# Tuning a nanobody against the histidine kinase LytS

The target is LytS, a signal transduction histidine kinase from Clostridium beijerinckii, and the sequence used here may cover just one of its domains. The site is a helical surface that mixes aromatic, aliphatic and polar side chains.

Target sequence: MGSSHHHHHHSQGSMLNNMLITNEIKQHVDSSLDNFNQYILNGTPSKKESYNNEVILAKQKIGNLKKNSDDVNQYILRDLDNTLDSYIESSKNTISAYENKEGYVFYYDDFVAAKNIASYCDAYASTLMQNFLEANSIAYKELNRNSS

The binder is a 126-residue nanobody, numbered sequentially along its chain rather than by an antibody scheme.

Starting sequence: QVQLQESGGGLVQAGGSLRLSCAASGNISNIMLSGWYRQAPGKERELVASITVLDVTKYADSVKGRFTISRDNAKNTVYLQMNSLKPEDTAVYYCAASLRVDPRTDRLSEDDVRYWGQGTQVTVSS

Predicted complex (target, then binder):
């Protein structure tokens, strides 16, 4: 009878999947910001649609990581999720002001804030990636010690 | 774990300058905000300056224009350049780090500080 009960046990497959999801979150945030910037510059409706879709995907994938992550990463994921909500608020305020034909002076602060907040999202995602990478390295060392 | 090690404190005459250093080691990639607090005898600890991973800086009103916070990522070190020092700047200075940033304010809250240095004494004589 072995001890096999372990909600905190992370397989190498689970860690690789979490690293892939984390990278996708970074890509969705970066793409959302790029589409947001292009929409404010050009007013192209497909850029607004792409911005919205990338936000939704980022939110969904953060939720996926919350299901699979340990206690330390839960705090980072909460802070990432809240930061993404702040990005959405600033970017939607900018879009609303732009669409109501308010002058650039009226929405400049929200426009700059959206860019800066997206950069904090990237910083949190980089921290998650480093944590998953370090955990995977530890698991690999333990496997090699046992297999030899 | 993160370990913070301050250096650069000491005794200096009013009008002089000091540069404090805070070297970080360990899981430093998790740090989102770094800063300096100070505590004079019999007083509450107060935020002096902070800097985010995006190099956004904030200062206490009492030190604006005299103190400069900066980072050197290659050395994992945060600096506080203190110019035009006054006797009122006499305190123990603590390096502080947080694993989060409030994106609306960019400010370091003491409640968010996860790691503290041991403190370094700065004494400014008349």
């Amino acid at each position: 009878m072995g001890s096999s009960h372990h909600h905190h046990h992370h397989s190498q497959g689970s860690m690789l999947n979490n690293m892939l999801i984390t990278n996708e979150i970074k890509q969705h945030v970066d793409s959302s910001l790029d589409n947001f910037n292009q929409y404010i510059l050009n007013g192209t409706p497909s850029k607004k649609e792409s911005y919205n879709n990338e936000v939704i995907l980022a939110k969904q994938k953060i939720g996926n990581l919350k299901k699979n992550s340990d206690d330390v990463n839960q705090y980072i994921l909460r802070d990432l999720d809240n930061t993404l909500d702040s990005y959405i608020e600033s970017s939607k305020n900018t879009i609303s002001a732009y669409e109501n034909k308010e002058g650039y002076v009226f929405y400049y602060d929200d426009f700059v804030a959206a860019k800066n907040i997206a950069s904090y999202c990237d910083a949190y995602a980089s921290t998650l990636m480093q944590n998953f990478l370090e955990a995977n390295s530890i698991a690999y060392k333990e496997l090699n010690r046992n297999s030899s | 774990q993160v370990q913070l090690q301050e250096s650069g404190g000491g005794l200096v005459q009013a009008g002089g300058s000091l540069r404090l250093s805070c070297a970080a080691s360990g899981n430093i990639s998790n740090i989102m905000l770094s800063g300096w607090y100070r505590q004079a005898p019999g007083k509450e600890r107060e935020l002096v300056a902070s800097i985010t991973v995006l190099d956004v800086t904030k200062y206490a009103d009492s030190v604006k224009g005299r103190f400069t916070i900066s980072r050197d990522n290659a050395k994992n070190t945060v600096y506080l350049q203190m110019n035009s020092l006054k006797p009122e700047d006499t305190a123990v200075y603590y390096c502080a780090a947080s694993l989060r940033v409030d994106p609306r304010t960019d400010r370091l809250s003491e409640d968010d500080v996860r790691y503290w240095g041991q403190g370094t004494q700065v004494t400014v004589s008349s």

Nothing here was measured: every structure and outcome comes from a structure prediction model. Each step mutates the best design so far, called the reference, and is compared with it. The first reference is the starting nanobody, which the model cannot place on the target with confidence.

## Step 1: S29->F and N30->L

With S29->F and N30->L in CDR1, predicted binding is stronger, and a definite pose appears. F29 lies against the target's Q130 and N131 while its backbone hydrogen-bonds to T127. L30 only grazes the target's I76, T127 and N131. Larger, nonpolar side chains may give the loop more surface to bury, though the credit cannot be split between them. Both are carried forward.

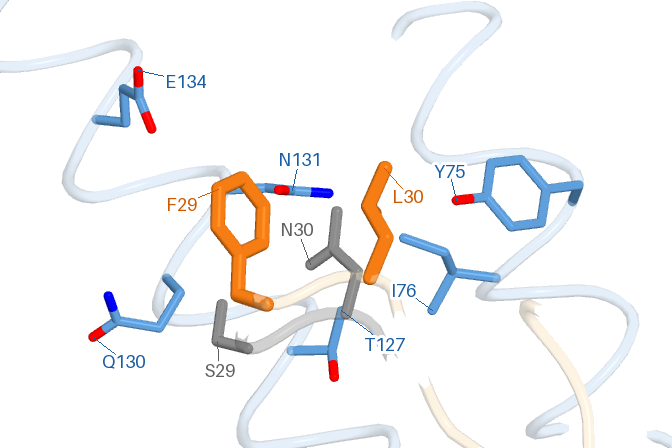
S29->F and N30->L near target I76, T127, Q130 and N131, with old side chains in gray, new ones in orange and target residues in blue. Only one of the repeated predictions is pictured each time, with dashes for its possible hydrogen bonds; the text follows the consensus of the predictions, so the two can differ.

## Step 2: D106->E

D106->E in CDR3 is expected to help greatly. Either acid hydrogen-bonds to the target's Y120 and rests against it, so the visible difference lies nearby: binder V101 now packs against target Y124, and binder P103 against Y120. Glutamate's extra methylene probably lets the loop settle closer while keeping its hydrogen bond. E106 joins the reference.

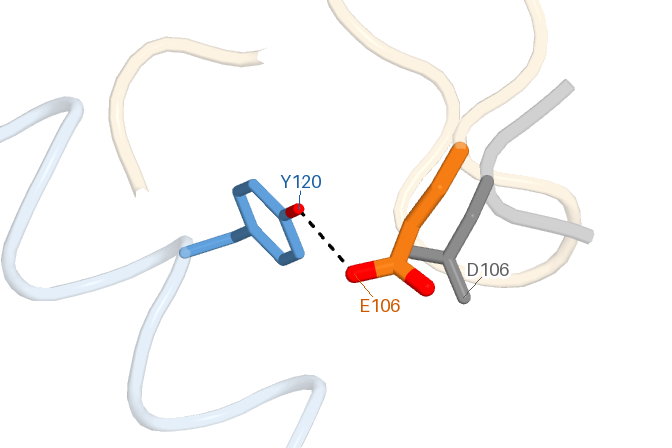
D106->E beside target Y120.

## Step 3: L30->N and M32->F

Combining L30->N and M32->F in CDR1 makes predicted binding much weaker. The pose becomes uncertain. In the reference, L30 makes only glancing contact, while M32 sits against the target's A123 and Y124. A rigid ring may fit there less easily than flexible methionine, but the return to asparagine at 30 could also be responsible. The reference stands.

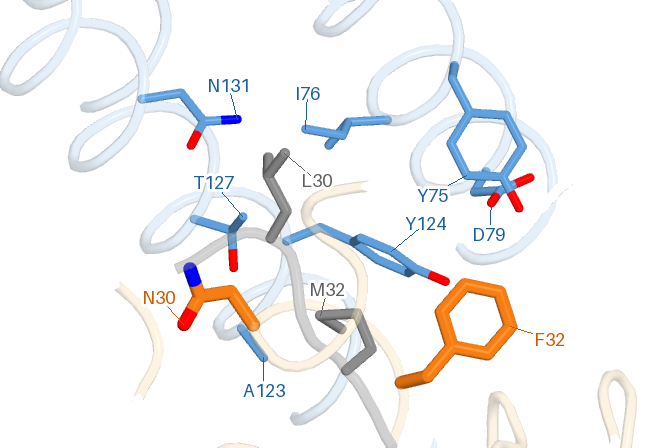
L30->N and M32->F with target I76, A123, Y124, T127 and N131.

## Step 4: T52->I and L99->I

T52->I in CDR2 and L99->I in CDR3 are together expected to hurt badly. No reliable pose remains. Binder T52 had touched the target's Y120 and hydrogen-bonded to it, and isoleucine has no hydroxyl to offer. L99 only brushed target D79 and Y124, although branching nearer the backbone could alter the loop. Either mutation might be the cause, and both are dropped.

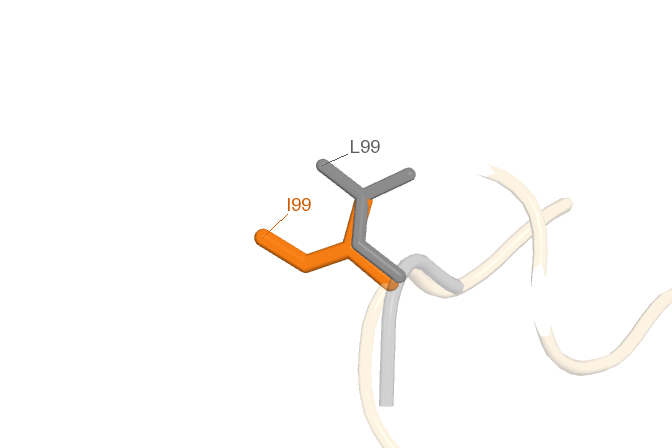
L99->I laid onto the earlier pose, with no target residue close enough to draw.

## Step 5: M32->Y and P103->F

Predicted binding is far weaker with M32->Y in CDR1 and P103->F in CDR3. The model no longer settles on a pose. M32 had rested on the target's A123 and Y124, and P103 had nestled among its T83, I117 and Y120. Both replacements are bulky, and removing proline also frees the backbone, so crowding and a looser loop are both plausible. Neither is kept.

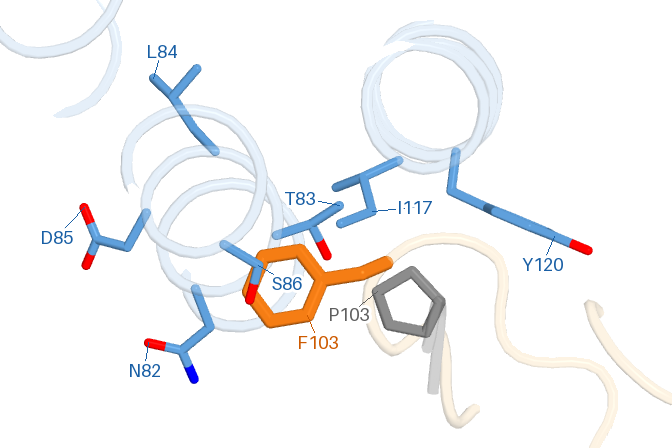
P103->F laid onto the earlier pose, near target T83, S86, I117 and Y120.

## Step 6: L54->Y

On its own, L54->Y in CDR2 is expected to hurt severely. Leucine packs against the target's S119 and Y120, whereas the tyrosine variant cannot be placed reliably. This spot seems to suit a compact aliphatic side chain better than a long ring with a polar tip. L54 stays.

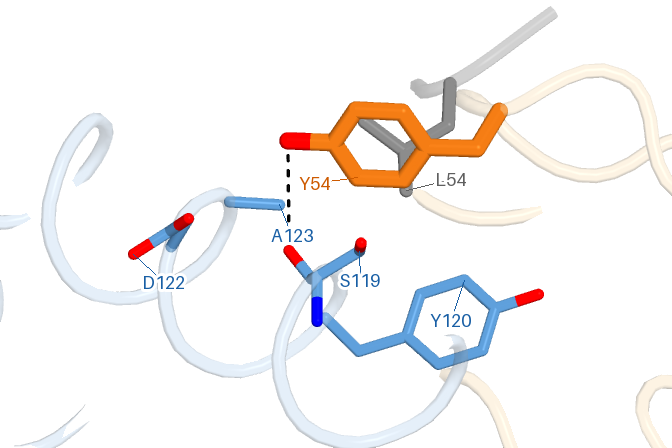
L54->Y near target S119, Y120, D122 and A123.

## Step 7: V101->W

V101->W in CDR3 leaves predicted binding much weaker. Valine touches the target's Y120 and Y124, and its backbone hydrogen-bonds to Y124. With tryptophan, confidence in the pose is lost, probably because the indole needs more room than the tyrosines allow. The reference keeps valine.

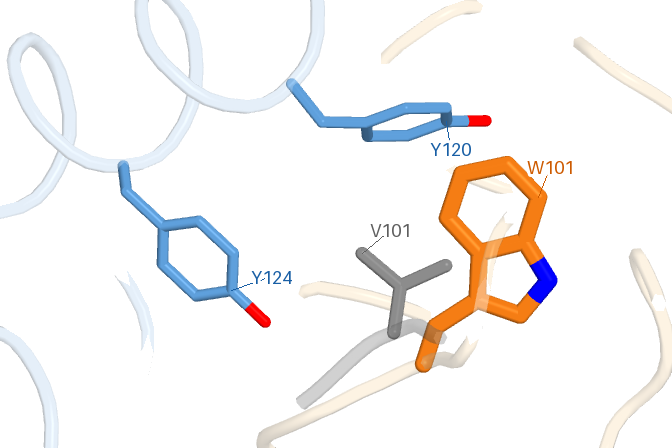
V101->W laid onto the earlier pose, beside target Y120 and Y124.

## Step 8: F29->I

F29->I in CDR1 is expected to hurt. Phenylalanine spreads across the target's Q130, N131 and E134, while isoleucine touches T127 and Q130 and misses the other two. A broad, flat ring appears to cover this stretch of helix better than a short, branched chain. F29 is retained.

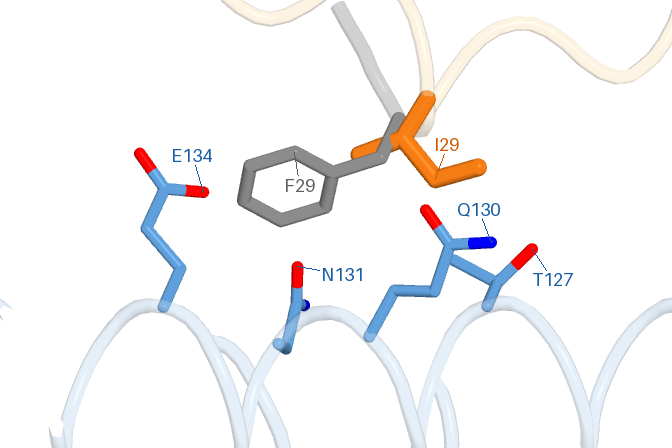
F29->I against target T127, Q130, N131 and E134.

## Step 9: E106->I

With E106->I in CDR3, predicted binding is far weaker. Isoleucine still touches the target's Y120 but cannot hydrogen-bond to it, and binder P103 loses its own contact with that tyrosine. Read alongside step 2, this suggests that position 106 needs both a polar tip and enough reach. Glutamate stays.

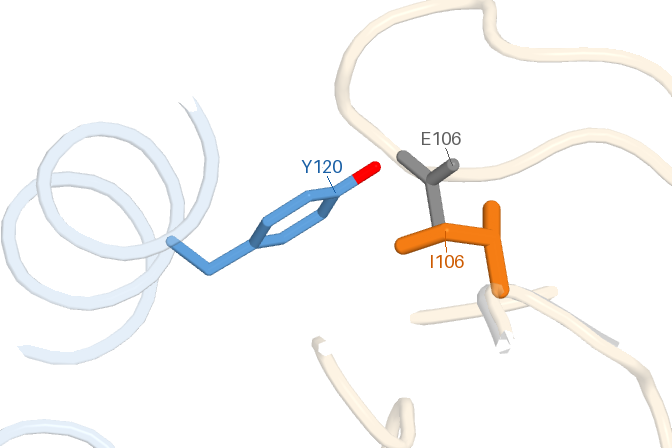
E106->I beside target Y120.

## Step 10: R100->K

R100->K in CDR3 leaves predicted binding about the same. Arginine forms a salt bridge with the target's D79, while lysine merely skims D79 and Y124. Binder F29 also slips off target E134. Meanwhile, binder R104 gains hydrogen bonds to the target's S90 and the backbone of S86, and packs against I117. The gains may offset the losses. The reference keeps R100.

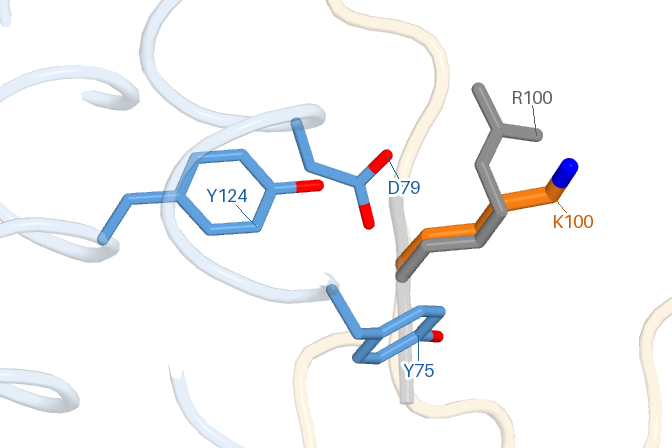
R100->K near target Y75, D79 and Y124.

## Step 11: F29->I and L54->Y

Pairing F29->I in CDR1 with L54->Y in CDR2 is expected to hurt a great deal. I29 keeps only the contact with target Q130. Y54 hydrogen-bonds to the backbone of the target's S119 and packs against S119, Y120 and A123. Elsewhere, binder M32 picks up target Y120 and binder P103 picks up S86, but V101 loses Y124 and P103 loses Y120.

Each mutation was already unfavorable alone, and the new contacts apparently do not make up for the looser grip on the target's tyrosines. The pair is discarded.

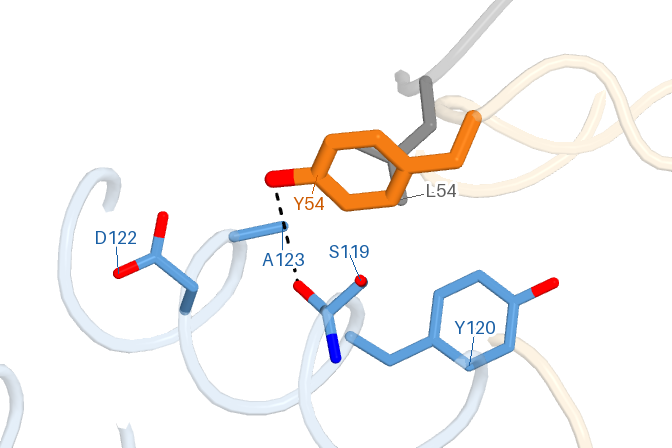
L54->Y in the double mutant, near target S119, Y120, D122 and A123.

## Step 12: I28->V

Predicted binding is stronger after I28->V in CDR1. Neither side chain makes lasting contact with the target. The change shows up in CDR3, where R104 gains a hydrogen bond to the target's S90 and packs against I117. Trimming a methyl group may shift how the loops sit, but the contacts do not reveal how. V28 enters the reference.

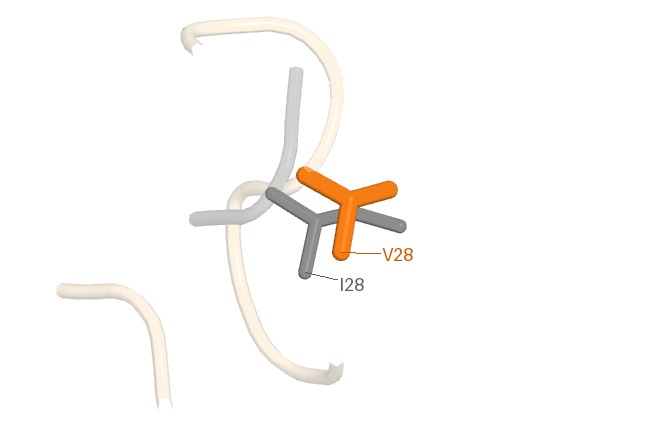
I28->V, with no target residue near enough to be drawn.

## Step 13: M32->Y and R104->H

M32->Y in CDR1 plus R104->H in CDR3 makes predicted binding much weaker. The pose is no longer dependable. M32 had packed against the target's A123 and Y124. R104 had formed a salt bridge with target E89, hydrogen-bonded to S90 and the S86 backbone, and leaned on I117. Histidine is shorter and mostly neutral, so it is unlikely to do the same, but the ring at 32 may share the blame. Both mutations are set aside.

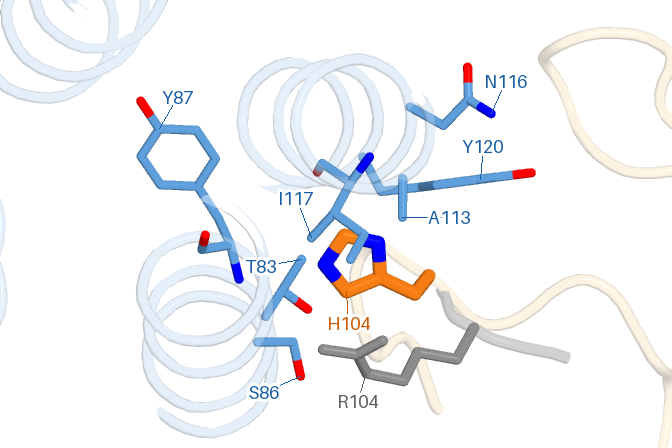
R104->H laid onto the earlier pose, near target T83, S86, I117 and Y120.

## Step 14: V101->I

V101->I in CDR3 is expected to hurt. Isoleucine keeps valine's packing against the target's Y120 and Y124 and the backbone hydrogen bond to Y124, yet binder R104 loses target S90 and I117. As with tryptophan, space seems to be the limit, and even one more carbon may nudge the loop. Valine remains.

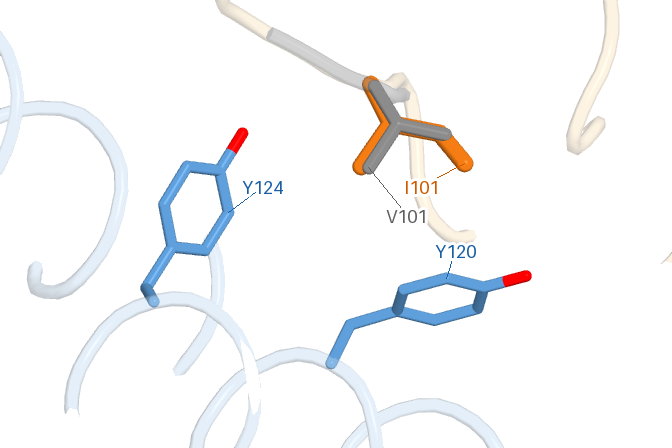
V101->I beside target Y120 and Y124.

## Step 15: E106->D

Predicted binding becomes far weaker with E106->D in CDR3. Aspartate still touches and hydrogen-bonds to the target's Y120, but binder V101 loses Y124 and P103 loses Y120, undoing the gains of step 2. Binder F29 also trades target N131 for T127. Since the charge is unchanged, length is the likely explanation. E106 is kept.

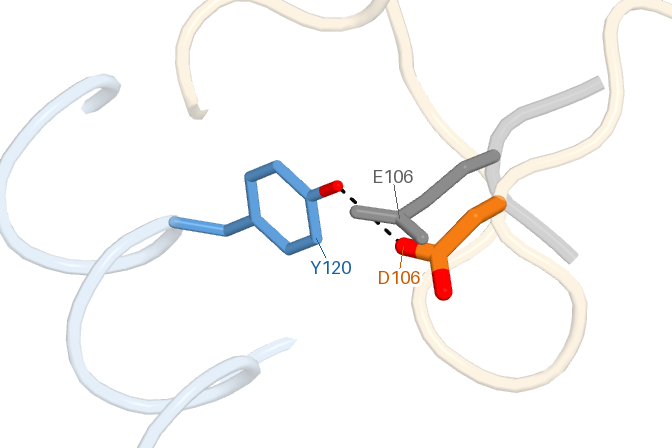
E106->D beside target Y120.

## Step 16: L54->Y

Tried now alongside V28, L54->Y in CDR2 is again expected to hurt badly. Leucine's packing against the target's S119 and Y120 gives way to an uncertain pose, which supports the idea that tyrosine fits poorly here. The reference is unchanged.

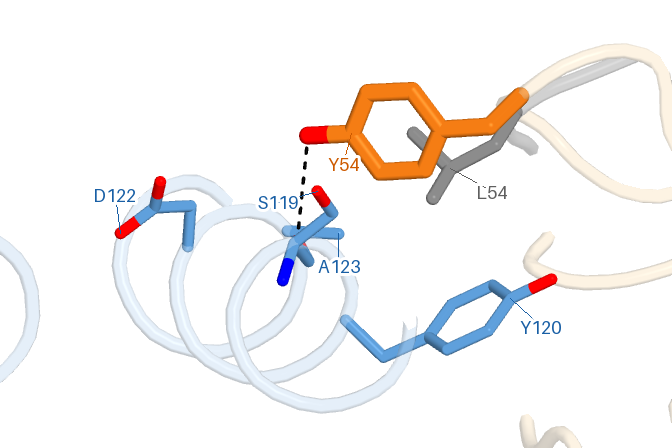
L54->Y with target S119, Y120, D122 and A123.

## The resulting design

The best design is the one from step 12, carrying I28->V, S29->F, N30->L and D106->E. Its modelled interface is confident, and its predicted binding is far stronger than the start's.

Final sequence: QVQLQESGGGLVQAGGSLRLSCAASGNVFLIMLSGWYRQAPGKERELVASITVLDVTKYADSVKGRFTISRDNAKNTVYLQMNSLKPEDTAVYYCAASLRVDPRTERLSEDDVRYWGQGTQVTVSS

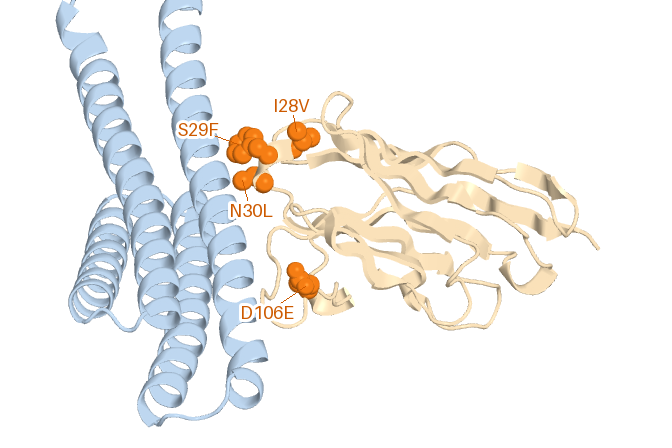
The final complex, with the target in pale blue, the binder in pale orange and side chains that differ from the start as orange spheres.

## What this target wants from a binder

The predictions favor a close fit around the target's Y120 and Y124. Binder T52, V53, L54, V101, P103 and E106 gather around Y120, while M32 and V101 cover Y124. The clearest preferences are valine at 101, leucine over tyrosine at 54, and glutamate at 106, where both length and hydrogen bonding seem to count.

Toward the edges, the predictions favor a flat aromatic at 29 over the target's Q130, N131 and E134, and valine at 28, away from the contact surface. Binder R104 and R100 pair with target E89 and D79, although lysine does about as well at 100.

They argue against added bulk at 54 and 101, and against a shorter or nonpolar side chain at 106. Rings at 32 and 103, isoleucine at 52 and 99, histidine at 104 and a return to asparagine at 30 also call for caution, but these fared poorly only in pairs, so their individual effects remain unknown.